# Side-chain replacements in a minibinder for a lipocalin-like protein

The target is a lipocalin-like protein from Capnocytophaga. Its binding site consists mostly of strands, mixing hydrophobic, polar and charged side chains.

Target sequence: MIFMKRIFLGATAFAALLFSSCGKNDNASTDLTGAWQLESATVAGQSQILGDCDKKTVYVFTQNQLTFHEFETNRSTRNCNYDNHVETYKIEGNLIKDANDPNGKGILFSISGNTLTLTIEENGQKETLNLKKINQAQLDAILATINNGGGNNN

Starting binder, 68 residues in three helices: ENFAHSALNARFNGVDSSGYERIRLLDRAIAELEERDPDNREELERLERQLEEAKDELRAELRAARAR

All structures and binding changes here are computed, not measured. Each mutant is built on the baseline, the best design so far.

## Helix 2 and helix 1 with its leading loop

Q: Binder Ala31, in helix 2, has no steady target contact. Does A31D lose or gain affinity?

A: It gains a great deal of predicted affinity and becomes the baseline. Asp31 forms a salt bridge with target Arg75, probably reinforcing the attraction that binder Asp27 already provides.

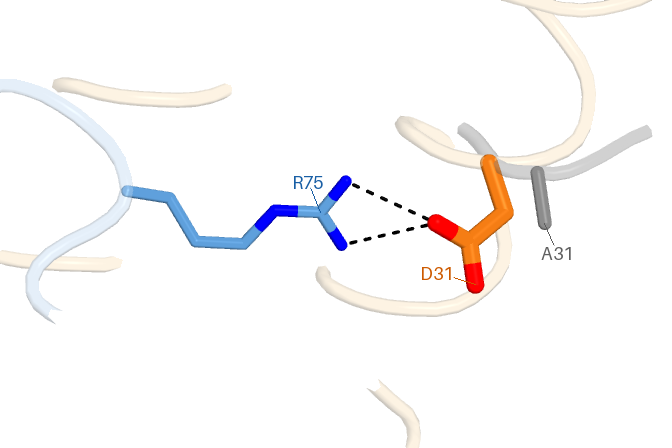
A31D beside target Arg75, with the old side chain gray, the new one orange and the target blue. In every panel, a dashed line is a polar contact in that particular model; some don't hold up in repeat predictions, and the text doesn't count them.

Q: Binder Glu1 only grazes the target, while Phe12 in helix 1 rests against target Leu66, Phe68, Glu87, Lys97, Asp98 and Ile107. Would E1L+F12L lose grip?

A: No, its modelled grip stays about the same, and the baseline stands. Leu1 forms a backbone hydrogen bond with target Ile49, and Leu12 keeps only target Phe68 and Ile107. Opposing effects could be cancelling.

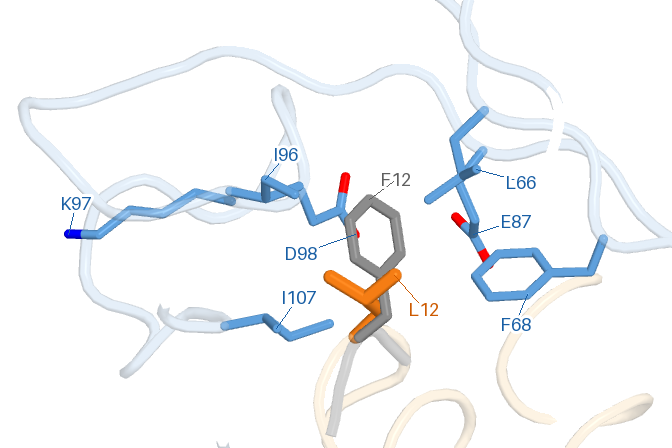
F12L among target residues including Phe68, Glu87 and Ile107.

Q: Binder Asn13, in helix 1, brushes target His85 and Glu87. Does N13L do anything to binding?

A: Yes, it strengthens predicted binding and is kept. Leu13 lies against target Glu87, perhaps covering the nonpolar stem of that side chain better than an amide does.

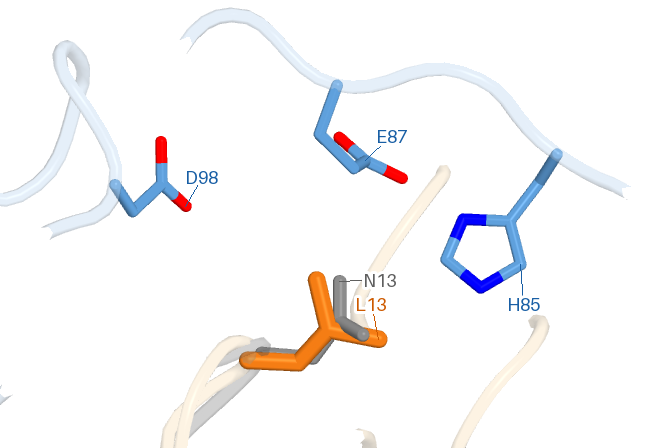
N13L with target His85, Glu87 and Asp98.

Q: Binder Ala7, in helix 1, scarcely reaches target Ile120 and Glu127. Does A7N lose or gain affinity?

A: It gains computed affinity and is carried forward. Asn7 makes a backbone-mediated hydrogen bond with target Glu127. The binder also shifts, bringing its Phe3 against target Ala41 and Gln48, so the benefit may be distributed.

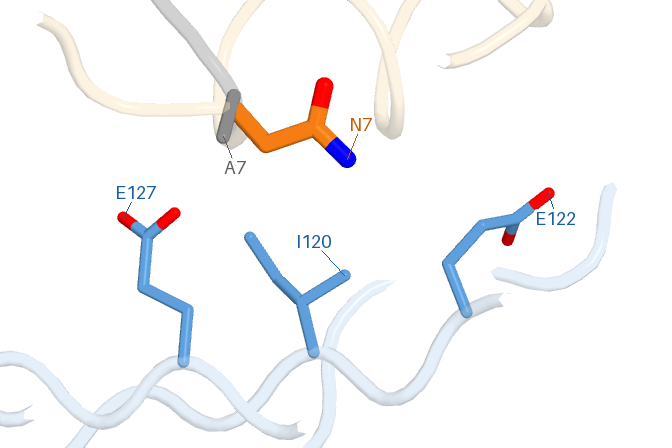
A7N with target Ile120, Glu122 and Glu127.

## Around target Glu72, Arg75 and Gln48

Q: Binder Glu52, in helix 3, touches target Asn74 and hydrogen-bonds to the backbone of target Arg75. Would E52R lose grip?

A: Yes, its predicted grip loosens sharply, and it is dropped. Arg52 finds no steady partner. Reversing the charge probably sacrifices a hydrogen-bond acceptor and adds repulsion from target Arg75.

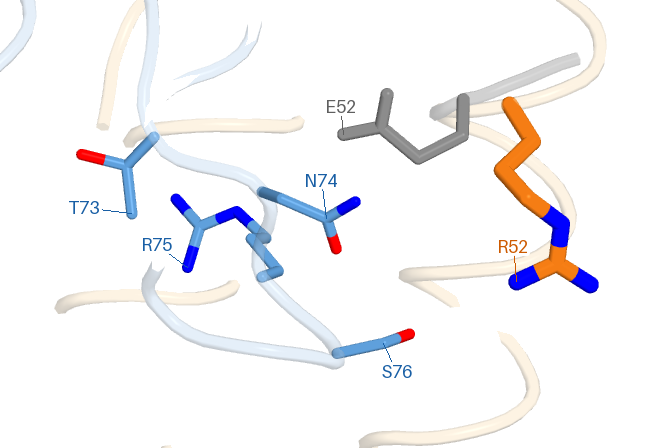
E52R with target Thr73, Asn74, Arg75 and Ser76.

Q: Binder Ser6, in helix 1, hydrogen-bonds to target Glu127. Does S6Y affect binding at all?

A: Not really: it is predicted to be neutral, so Ser6 stays. Tyr6 leans on target Glu72 and hydrogen-bonds to it, apparently an even exchange of partners.

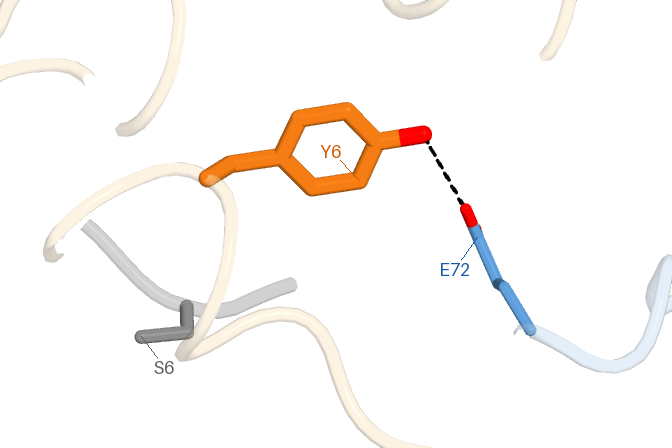
S6Y near target Glu72, with the old binder laid onto the new pose.

Q: Binder Glu1, in the leading loop, now touches target Gln48 and pairs backbones with target Ile49. Does E1S lose or gain affinity?

A: Neither, by prediction, and the baseline holds. Ser1 retains the backbone hydrogen bond, which needs no particular side chain.

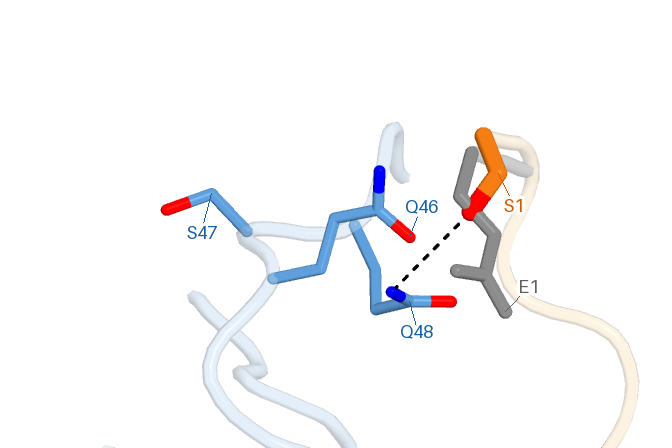
E1S with target Gln46, Ser47 and Gln48.

Q: Binder Asp27, in helix 2, lies against target Arg75 in a salt bridge. Would D27I lose grip?

A: Yes, its modelled grip loosens greatly, so Asp27 remains. Ile27 has no lasting contact, and the binder's leading loop loses its backbone bonds to target Ile49. Removing the charge pair is the likeliest cause.

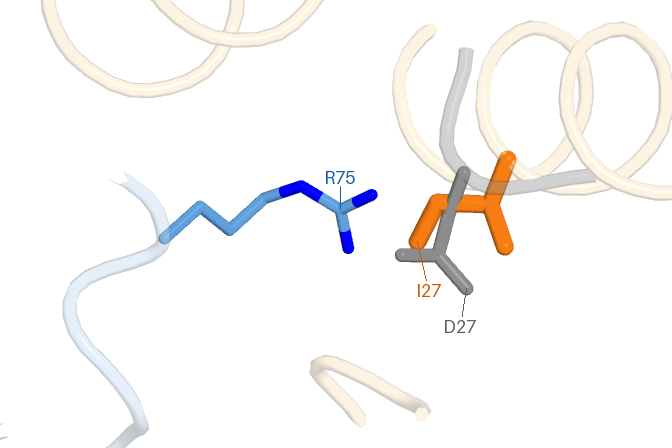
D27I beside target Arg75.

Q: Binder Glu1 still meets target Gln48 and Ile49. Does E1Q do anything to binding?

A: Not really: computed binding is similar, and the mutant is set aside. Gln1 keeps both contacts and adds target Gln46, suggesting that charge here matters little.

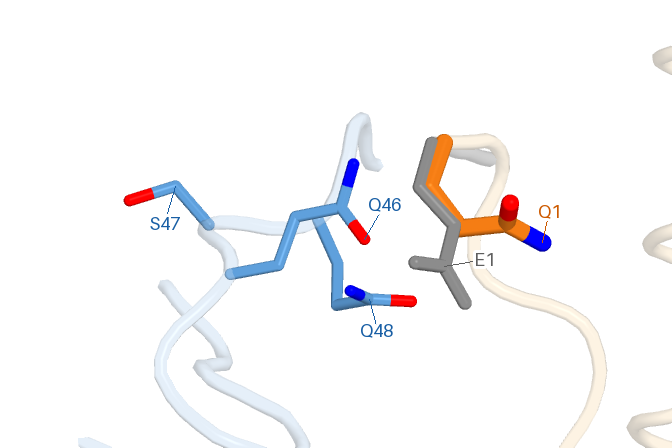
E1Q with target Gln46, Ser47 and Gln48.

Q: Binder Lys55, in helix 3, salt-bridges target Glu72 and hydrogen-bonds to the backbone of target Thr73. Does K55R lose or gain affinity?

A: It loses predicted affinity and is dropped. Arg55 preserves the bridge but not the hydrogen bond, and its broader charged group approaches target Arg75, which probably repels it.

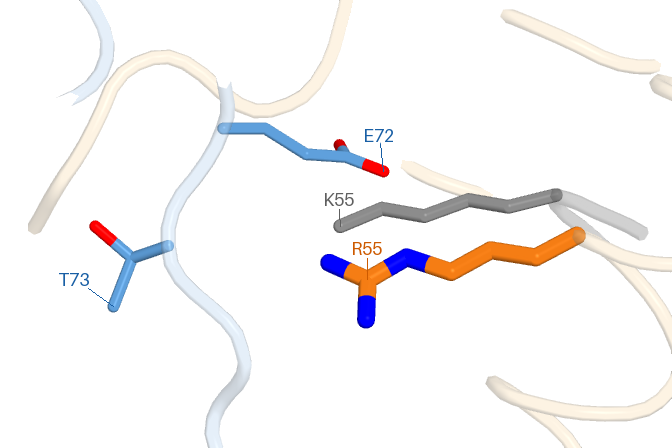
K55R with target Glu72 and Thr73.

## The hydrophobic strands and the binder's leading loop

Q: Binder Leu8, in helix 1, nestles among target Tyr59, Ile107, Leu118, Ile120 and Leu129. Would L8F lose grip?

A: Yes, its grip is expected to loosen, so Leu8 stays. Phe8 adds target Thr119, Glu127 and Thr128 but leaves target Tyr59. The rigid ring may fit this patch less well despite its reach.

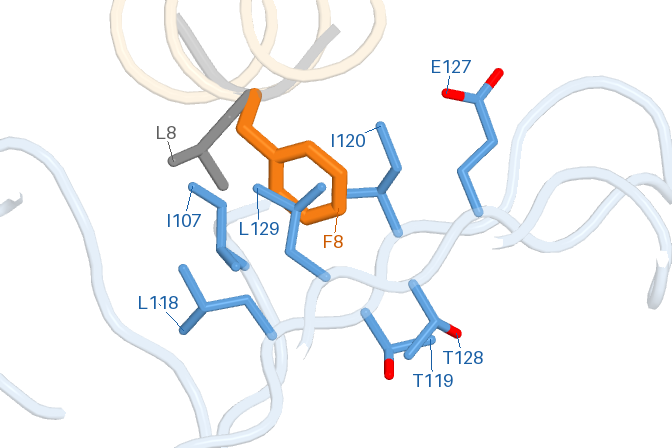
L8F among target residues including Ile107, Leu118, Ile120 and Leu129.

Q: Binder Phe3 touches target Ala41, Gln48, Leu50 and Asp54 and pairs backbones with target Ile49, while binder His5 hydrogen-bonds to target Glu72. Does F3L+H5V affect binding?

A: Yes, it weakens modelled binding and is discarded. Leu3 merely skims target Gln48, and Val5 sits against target Glu70. Lost aromatic packing, the lost histidine bond or both could be responsible.

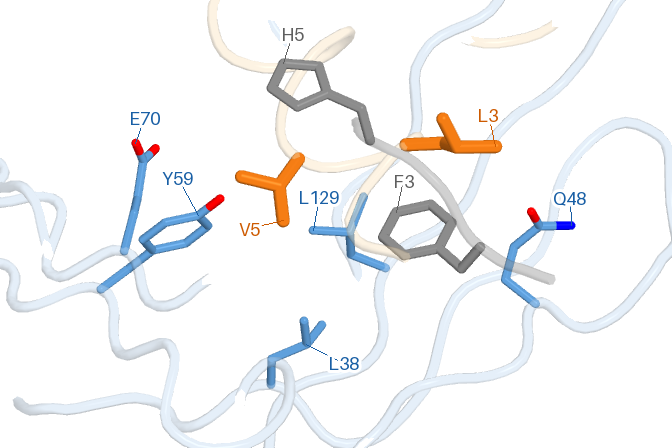
F3L+H5V near target Gln48 and Glu70, with the old binder laid onto the new pose.

Q: Binder Phe3 has those same contacts, and binder Ser6 hydrogen-bonds to target Glu127. Does F3Y+S6Y lose or gain affinity?

A: It gains predicted affinity and becomes the baseline. Both tyrosines press against target Glu72, with Tyr6 hydrogen-bonding to it, and binder Glu1 moves to target Thr73 and Arg75. Since S6Y alone is neutral, Tyr3 seems to contribute, alone or with Tyr6, perhaps by reseating the loop.

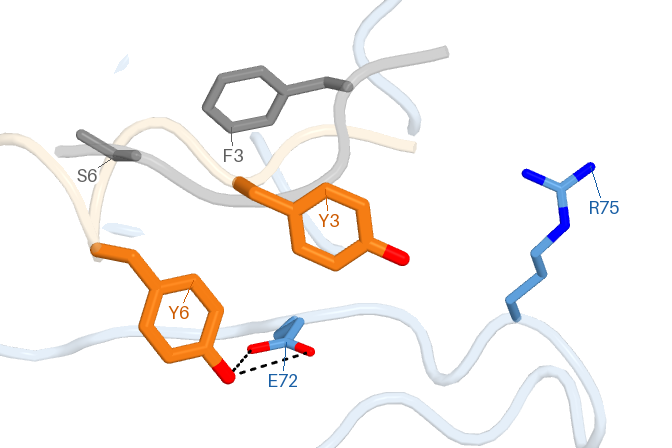
F3Y+S6Y near target Glu72 and Arg75, with the old binder laid onto the new pose.

## Salt bridges and loop contacts

Q: Binder Glu34, in helix 2, salt-bridges target Arg75. Would E34A lose grip?

A: No, its computed grip is about the same, and the baseline stands. Ala34 makes no steady contact, but binder Asp27 and Asp31 may already satisfy that arginine.

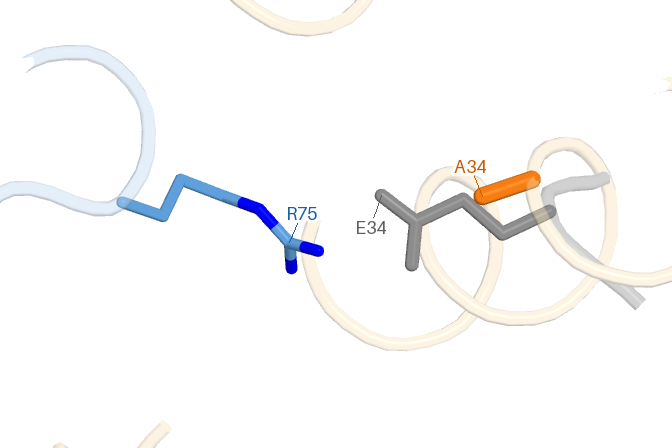
E34A beside target Arg75.

Q: Binder Asn2, in the leading loop, touches target Leu50. Does N2Y do anything to binding?

A: Not really: it is neutral in the prediction and is not kept. Tyr2 additionally reaches target Leu38, Ala41 and Asp54. The contacts do not explain why this brings no gain.

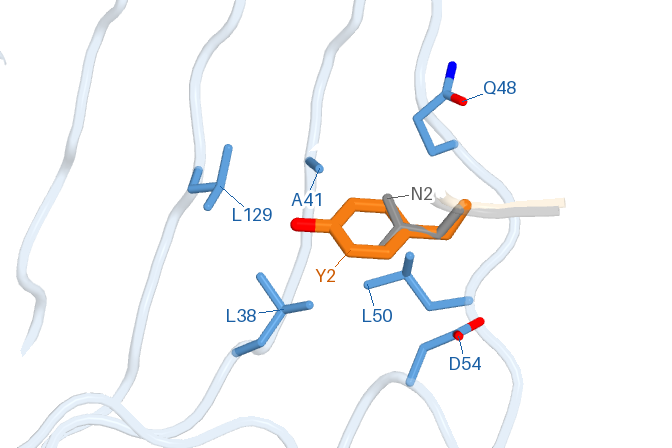
N2Y among target residues including Leu38, Ala41, Leu50 and Asp54.

Q: Binder Tyr3 rests on target Glu72. Does Y3W lose or gain affinity?

A: It loses modelled affinity, so Tyr3 remains. Trp3 contacts target Val43 and Gln48 instead, possibly because the larger ring cannot occupy the tyrosine's place.

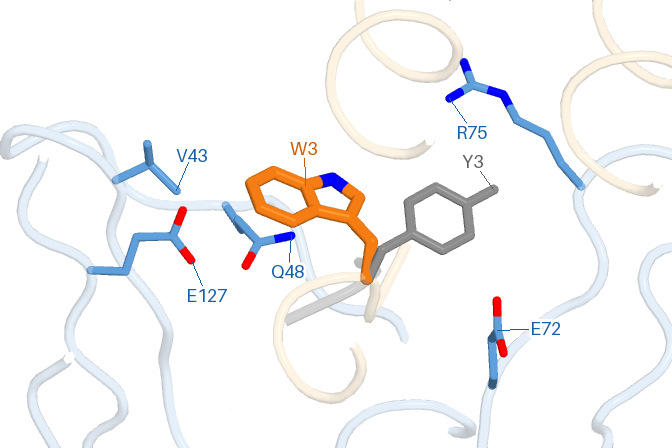
Y3W among target residues including Val43, Gln48 and Glu72.

Q: Binder Arg59, in helix 3, salt-bridges target Glu72. Would R59Y lose grip?

A: No, its predicted grip hardly changes, and the baseline holds. The tyrosine only brushes target Glu72, Asp83 and Asn154. A new bridge from binder Arg66 to target Glu87 may compensate.

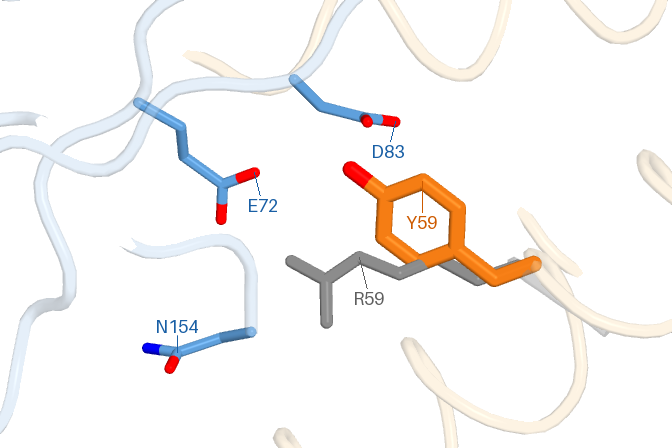
R59Y with target Glu72, Asp83 and Asn154.

Q: Binder Glu34 still pairs with target Arg75. Does E34Q affect binding at all?

A: Not really: its computed effect is neutral, and Glu34 stays. Gln34 hydrogen-bonds to the arginine, again suggesting that this binder charge is dispensable.

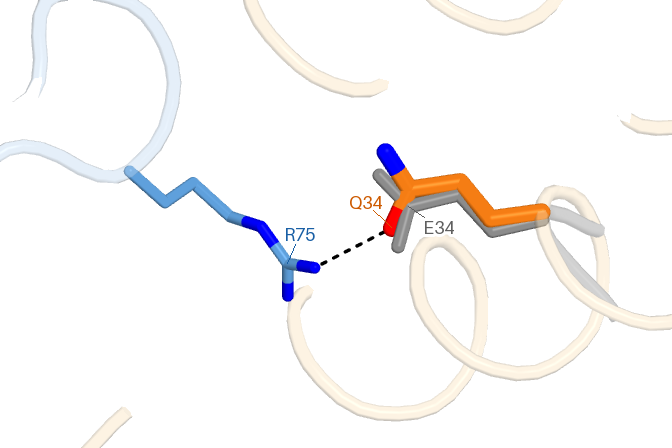
E34Q beside target Arg75.

## The whole interface

The best design carries F3Y+S6Y+A7N+N13L+A31D and is predicted to bind far better than the start, with a confidently modelled interface.

Final sequence: ENYAHYNLNARFLGVDSSGYERIRLLDRAIDELEERDPDNREELERLERQLEEAKDELRAELRAARAR

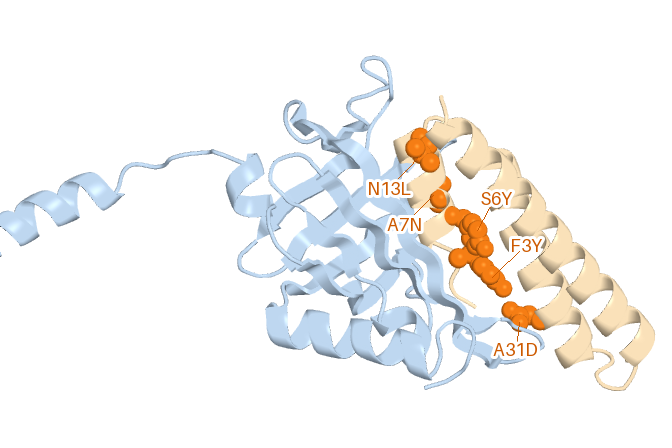
The final complex, with the target pale blue, the binder pale orange and side chains that differ from the start as orange spheres.

The predictions most strongly favor acidic side chains around target Arg75: binder Asp27 and Asp31 for salt bridges, and Glu52 for hydrogen bonding nearby. Beside target Glu72, they favor binder Lys55 and the Tyr3 and Tyr6 pair.

Along helix 1, they favor Leu8 on the hydrophobic strands, Asn7 by target Glu127, and leucine over asparagine at position 13. Binder Phe12 packs broadly, although leucine is tolerated there alongside E1L. Binder positions 1, 2, 34 and 59 accept the replacements tried.

The predictions disfavor arginine at binder positions 52 and 55, a hydrophobic residue in place of Asp27, the bulkier Phe8 or Trp3, and F3L+H5V. Touching more of the target does not by itself improve predicted binding.